Target, a DUF1330 domain-containing protein from a Gemmatimonadota bacterium: MAVYKMIRIRVHDRDRCATYTRAASAALARHGGELLYQNERDAATRILVVRFPDAASSWAHQGDPEVQQALSTARGSFTRDIVALEGGP

Starting nanobody: EVQLVESGGGLVQAGGSLRLFCAASGFTNMGSKAAWLRQAPGKRREWVALIFRPYVDAYADSVKDRFTISRDNAKNTVSLQMNSLKPEDTAIYFCAREAGEYVQLWGQGTQVTVSS

The predicted pose of the binder on its target:
Amino acid sequence: MAVYKMIRIRVHDRDRCATYTRAASAALARHGGELLYQNERDAATRILVVRFPDAASSWAHQGDPEVQQALSTARGSFTRDIVALEGGP
Amino acid sequence: EVQLVESGGGLVQAGGSLRLFCAASGFTNMGSKAAWLRQAPGKRREWVALIFRPYVDAYADSVKDRFTISRDNAKNTVSLQMNSLKPEDTAIYFCAREAGEYVQLWGQGTQVTVSS
Repeated sequence: MAVYKMIRIRVHDRDRCATYTRAASAALARHGGELLYQNERDAATRILVVRFPDAASSWAHQGDPEVQQALSTARGSFTRDIVALEGGP
Repeated sequence: EVQLVESGGGLVQAGGSLRLFCAASGFTNMGSKAAWLRQAPGKRREWVALIFRPYVDAYADSVKDRFTISRDNAKNTVSLQMNSLKPEDTAIYFCAREAGEYVQLWGQGTQVTVSS
């Protein structure tokens, strides 16, 4: 059952946030994730939609060591608002 | 038990319009985040539109400028206005809404069929 993550990122420090977003994006391929949409609504707001083939893949991406390291390094540079949706009936 | 119910689907000619609605079947204080997805026969489910609170929304490229997602806070409903419909928009359309931290609700879907 596919999982869709809808993500809003509020950017406080562009350079540190960019480092995180590169690591998280690179990790998508490792875990079967597909980027379906991205847009910068303004200088501080980014919207992304990603799809994973199942919940396990989504959790593996979230727990990816490179993603976690980048998240720790980027602490304070952005906030995320995430809704994860299963693929439905 | 709370369920989402989609309505407004049906058969329409290409170039026509439909408006889909998504309502909770019981009283609940739903979150501000919602999405529409669709699935055509034999195809993978695809994202169509999302709303993050009243000020932030996004659309798949294939429906941009033709579809509009909106929320009616007084009725606790989410809707999808679909204009300039094309045969490739034929699908079962599903509403999904946030019901709590890490809890999502899905509707059973409403069929939209666009004939040429």

The site is a stretch of target strands with an adjoining loop. It offers hydrophobic side chains (Met6, Ile47, Val49, Val83, Leu85), two tyrosines (Tyr4, Tyr37), charged groups (Arg8, Arg41, Asp81) and the tail from Glu86 to Pro89. The nanobody meets it with both CDR and framework residues. Numbering runs sequentially along each chain and follows no antibody scheme.

All structures and effects on binding here come from computation, not experiment. Each step mutates the template, meaning the best nanobody so far, and is judged against it.

Problem. Would changing phenylalanine 52 to valine, in CDR2, give a better binder?

Solution. No, a worse binder is predicted. Phe52 lies against the target's Met6, Ile7 and Val83, whereas the valine variant cannot be placed reliably. Valine is also hydrophobic, but probably too short to span that patch.

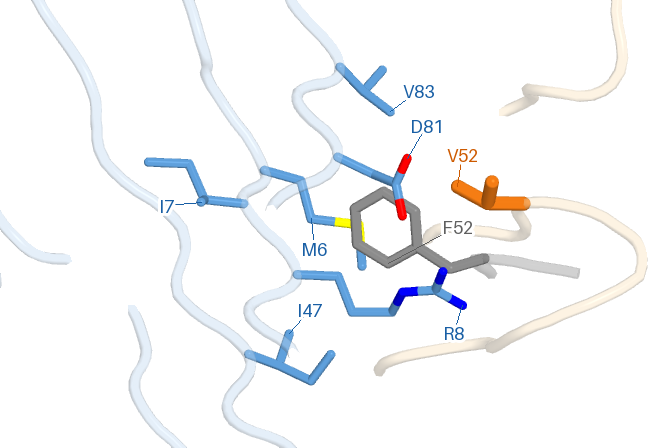
Phenylalanine 52 to valine near the target's Met6, Ile7 and Val83, with the old side chain gray, the new one orange and target residues blue. Only one of the repeated predictions is pictured each time, with dashes for its possible hydrogen bonds; the text goes by what most predictions agree on, which may be fewer bonds.

Problem. Is binding enhanced by arginine 53 to tyrosine, in CDR2?

Solution. No, it is predicted to be diminished. Arg53 has no lasting contact with the target, and the variant's placement is uncertain, so contacts do not explain the loss. A rigid aromatic ring may be awkward in this loop.

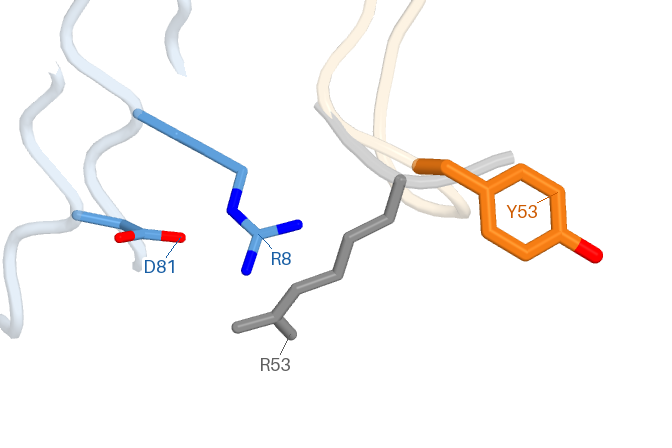
Arginine 53 to tyrosine, overlaid on the template's pose, near the target's Arg8 and Asp81.

Problem. What is arginine 53 to leucine likely to do to binding?

Solution. Likely nothing. Leu53 only grazes the target's Arg8, while the nanobody's Lys33 gains some packing against the target's Asp81. The positive charge at 53 appears dispensable, so its removal probably does not account for the tyrosine result.

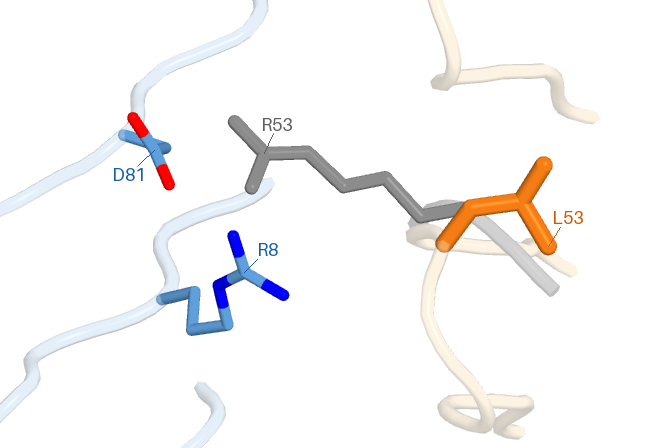
Arginine 53 to leucine beside the target's Arg8 and Asp81.

Problem. Evaluate alanine 35 to isoleucine in CDR1, together with phenylalanine 52 to glycine: better binder, worse or equivalent?

Solution. Worse, by prediction. Both original residues touch the target's Met6, and the variant has no dependable pose. Glycine removes the ring altogether, which fits step 1, but the larger isoleucine might also crowd the interface. The two effects cannot be separated.

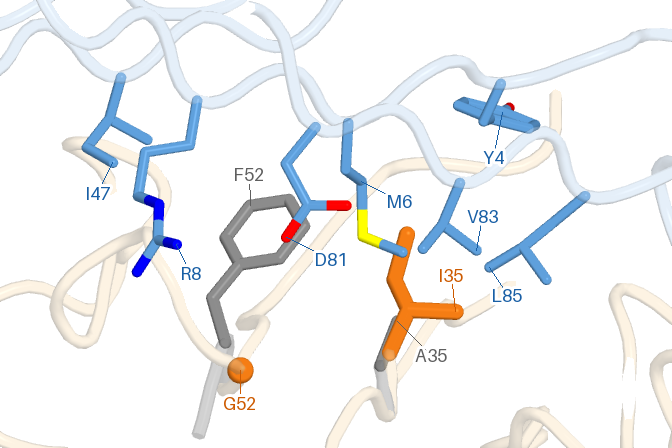
Alanine 35 to isoleucine and phenylalanine 52 to glycine, overlaid on the template's pose, around the target's Met6, Val83 and Leu85.

Problem. Rank phenylalanine 52 to tryptophan plus aspartate 57 to tryptophan, both in CDR2, against the template: which binds more strongly?

Solution. The template is predicted to bind more strongly. It has Phe52 on the hydrophobic patch and a backbone hydrogen bond from Asp57 to the target's Arg41, while the variant finds no convincing position. Two bulky rings may be too much here, though either could be responsible.

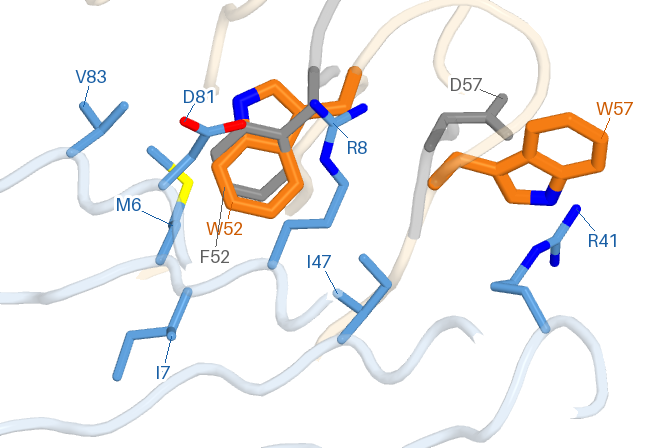
Phenylalanine 52 and aspartate 57 each changed to tryptophan, near the target's Met6, Arg8 and Arg41.

Problem. Would glutamine 104 to valine, in CDR3, give a better binder?

Solution. Yes, a better binder is predicted. Gln104 hydrogen-bonds to the backbone of the target's Ala84 and rests against Ala84 and Leu85. Val104 keeps only the Leu85 contact. A compact, hydrophobic side chain plausibly suits that leucine better than a flexible polar one, even at the cost of a hydrogen bond. Val104 enters the template.

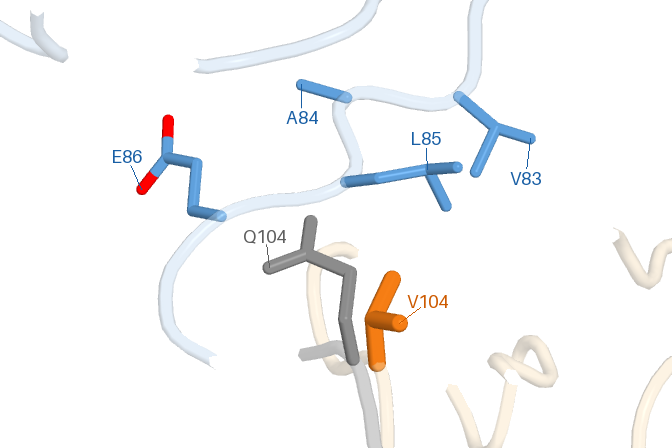
Glutamine 104 to valine beside the target's Ala84 and Leu85.

Problem. Is binding enhanced by arginine 53 to lysine with tyrosine 59 to tryptophan, both in CDR2?

Solution. No, predicted binding is essentially unaltered. Before and after, residue 53 just brushes the target's Arg8, and residue 59 the target's Tyr37. Conservative swaps at the rim probably have little to gain or lose, and neither is kept.

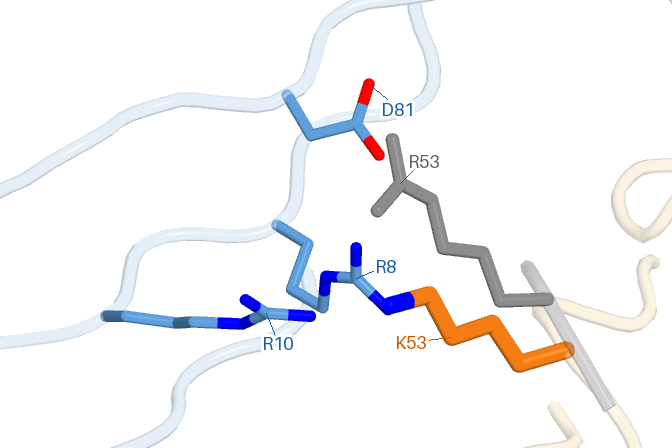
Arginine 53 to lysine near the target's Arg8, Arg10 and Asp81.

Problem. What is leucine 50 to tyrosine, in CDR2, likely to do to binding?

Solution. Likely nothing. Both side chains sit against the target's Met6. There seems to be room for a ring, but it finds no additional partner, and the template keeps Leu50.

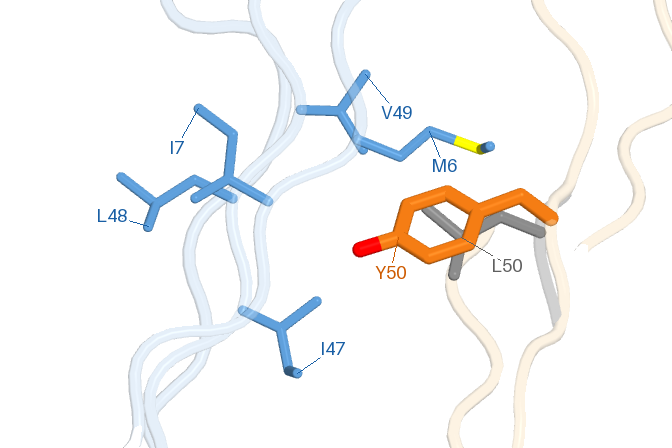
Leucine 50 to tyrosine among the target's Met6, Ile47 and Val49.

Problem. Evaluate lysine 33 to asparagine, in CDR1: better binder, worse or equivalent?

Solution. Better, by prediction. Lys33 forms a salt bridge with the target's Asp81 and touches Val83. Asn33 gives up the bridge but keeps Val83, and the nanobody's Trp106 gains packing against the target's Glu86. An exposed salt bridge can be worth little, since both partners must shed water, and a shorter, neutral residue may sit more comfortably by the valine. Asn33 joins the template.

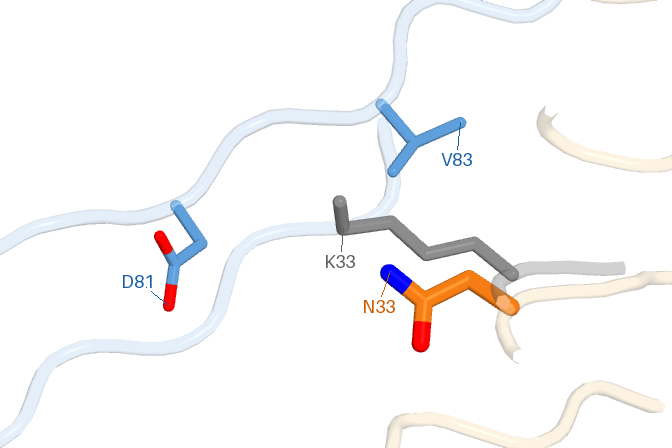
Lysine 33 to asparagine beside the target's Asp81 and Val83.

Problem. Rank tyrosine 59 to aspartate against the template: which binds more strongly?

Solution. Neither; they look equivalent in the prediction. Asp59 trades a glancing contact with the target's Tyr37 for a hydrogen bond to its Asn39. Elsewhere, the nanobody's Asn33 and Leu37 gain packing on the target's Met6 and Pro89, respectively. The nanobody's Arg45 swaps hydrogen bonds to the target's Tyr4 and Gly87 for a salt bridge with Glu34, and its Val56 leaves the target's Ile47. Gains and losses apparently cancel, and Tyr59 stays.

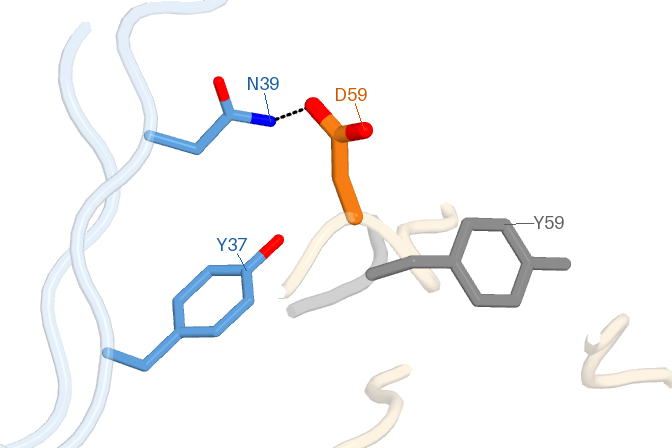
Tyrosine 59 to aspartate near the target's Tyr37 and Asn39, with the template overlaid on the new pose.

Problem. Would phenylalanine 52 to threonine give a better binder?

Solution. No, a far worse binder is predicted. In this template Phe52 reaches the target's Met6, Ile7, Arg8, Ile47 and Val83, but Thr52 reaches only Met6. A small, partly polar side chain leaves most of the patch uncovered, supporting the idea that the ring's breadth matters.

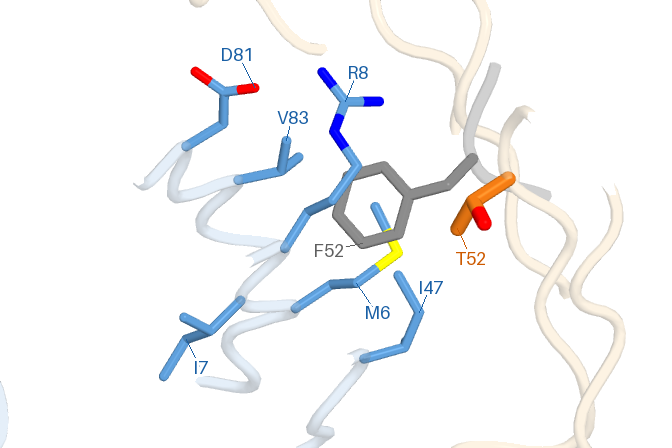
Phenylalanine 52 to threonine amid the target's Met6, Ile7, Arg8, Ile47 and Val83.

Problem. Is binding enhanced by glycine 100 to tryptophan, in CDR3?

Solution. No, it is predicted to be essentially unaltered. Neither residue makes a persistent contact with the target. Even the largest side chain seems to add nothing without a surface to meet, so Gly100 remains.

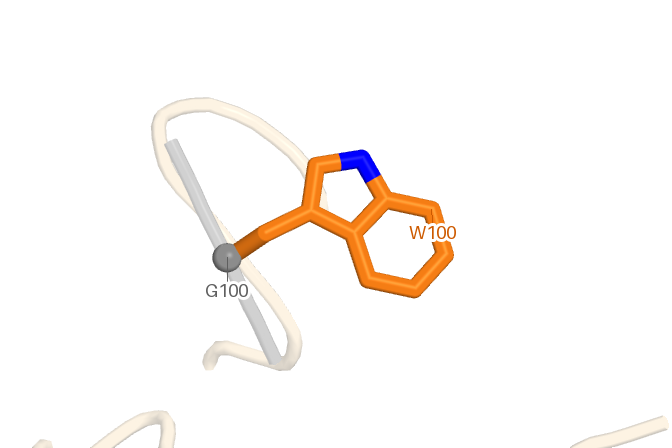
Glycine 100 to tryptophan, with no target residue close enough to draw.

Problem. What is alanine 34 to isoleucine, in CDR1, likely to do to binding?

Solution. Likely nothing. Either residue only skims the target's Met6. The nanobody's Ala35 and Leu37 pick up packing on the target's Met6 and Leu85, respectively, while its Trp106 loses packing on Glu86. These shifts seem to balance, and the template is unchanged.

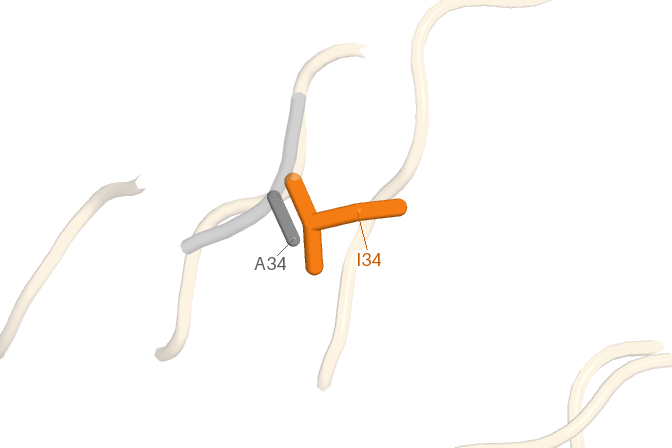
Alanine 34 to isoleucine, with no target residue near enough to show.

Problem. Evaluate aspartate 57 to leucine with valine 104 to glutamine: better binder, worse or equivalent?

Solution. Far worse, by prediction. In this template Asp57 has no stable target contact and Val104 lies against the target's Leu85. The variant yields no trustworthy pose. Undoing step 6 probably contributes, but Leu57 is not tested alone, so its share is unknown.

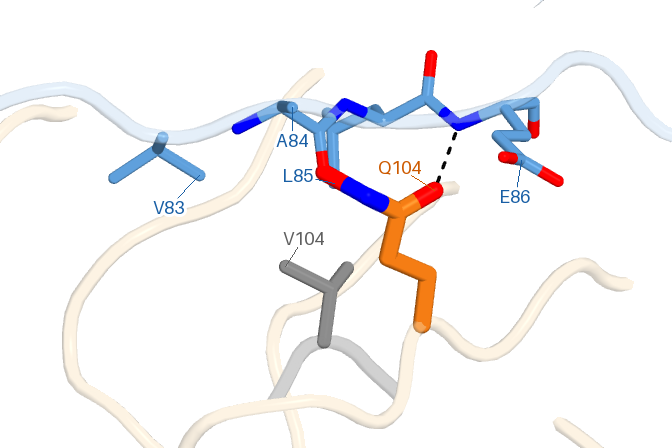
Valine 104 to glutamine near the target's Ala84 and Leu85.

Problem. Rank isoleucine 51 to phenylalanine in CDR2, plus alanine 96 to leucine in CDR3, against the template: which binds more strongly?

Solution. The template, by a large predicted margin. Ile51 and Ala96 make only marginal contact with the target's Met6 and Leu85, respectively, and the variant cannot be positioned with confidence. Such light contacts do not explain the loss. Either enlargement might disturb the nanobody's own packing or crowd the interface.

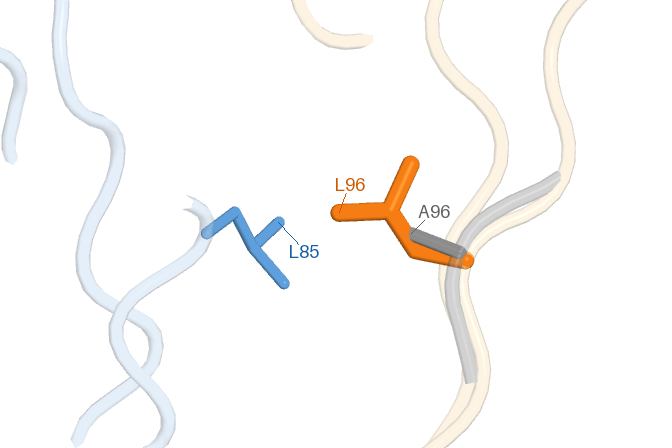
Alanine 96 to leucine, overlaid on the template's pose, beside the target's Leu85.

Problem. Would valine 56 to isoleucine in CDR2, with glutamate 101 to asparagine in CDR3, give a better binder?

Solution. Yes, a better binder is predicted. Residue 56 rests on the target's Ile47 in both designs, and residue 101 stays clear of the target. Isoleucine's extra carbon may improve the hydrophobic fit, or removing a negative charge may help indirectly. The contacts do not decide between these, and both mutations enter the template.

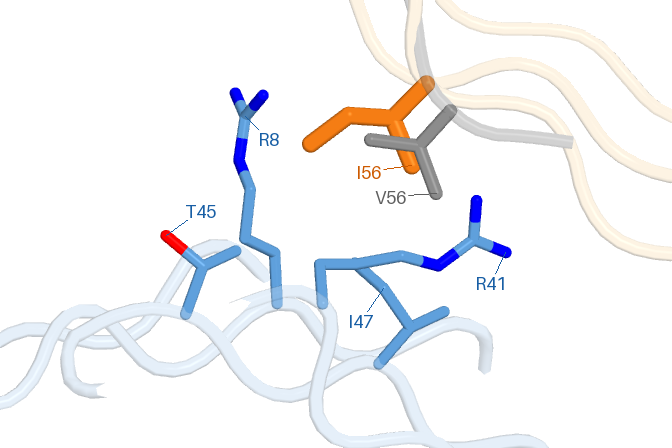
Valine 56 to isoleucine near the target's Arg8, Thr45 and Ile47.

Problem. Is binding enhanced by asparagine 29 to leucine in CDR1, together with glycine 100 to tryptophan?

Solution. No, predicted binding is essentially unaltered. Neither position holds a target contact before or after. As in step 12, hydrophobic bulk away from the interface seems to achieve nothing, and neither mutation is kept.

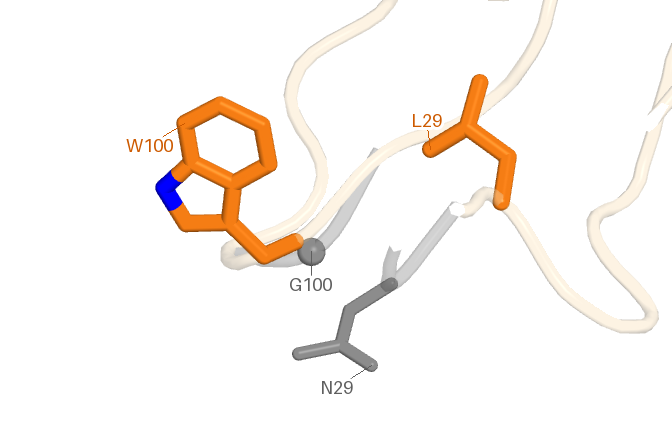
Asparagine 29 to leucine and glycine 100 to tryptophan, with the template overlaid on the new pose and no target residue within drawing range.

The best design overall carries lysine 33 to asparagine, valine 56 to isoleucine, glutamate 101 to asparagine and glutamine 104 to valine. It is predicted to bind far better than the starting nanobody, with moderate confidence in the modelled interface.

Final nanobody: EVQLVESGGGLVQAGGSLRLFCAASGFTNMGSNAAWLRQAPGKRREWVALIFRPYIDAYADSVKDRFTISRDNAKNTVSLQMNSLKPEDTAIYFCAREAGNYVVLWGQGTQVTVSS

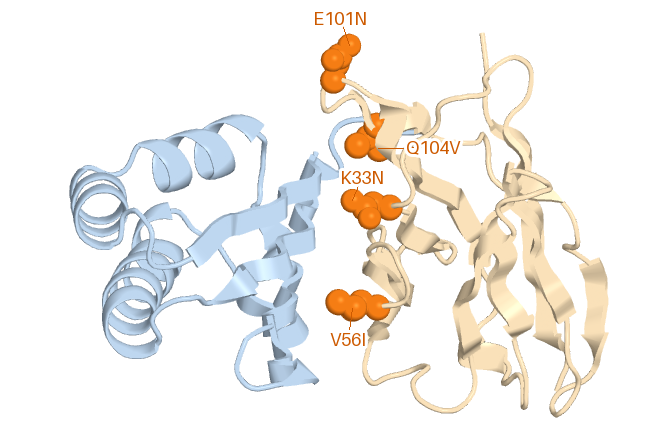
The final complex, with the target pale blue, the nanobody pale orange and the side chains that differ from the start as orange spheres.

For this target, the predictions favor well-fitted hydrophobic cover of the strands. On the nanobody, that means phenylalanine at 52 over the target's Met6, Ile7, Arg8 and Ile47, leucine or tyrosine at 50 against Met6, and compact valine at 104 against Leu85. They prefer neutral asparagine to lysine at 33, beside the target's Val83. Isoleucine at 56, on the target's Ile47, is favored in combination with asparagine at 101.

Framework residues carry much of the remaining modelled interface, though no step tests them. The nanobody's Trp47 covers the target's Tyr4, Tyr37 and Val49, and its Trp106 lies along Leu85 to Pro89. Its Leu37 and Phe94 meet the target's Tyr4 and Pro89, respectively, while its Arg45 adds hydrogen bonds involving the backbone.

The predictions argue against shrinking residue 52 or putting tyrosine at 53, and against the paired bulky replacements at 52 and 57 or at 51 and 96. Leucine at 57 with glutamine at 104 also fares poorly. They show no benefit from added bulk at 29, 34 or 100, and no need to preserve a salt bridge or hydrogen bond for its own sake.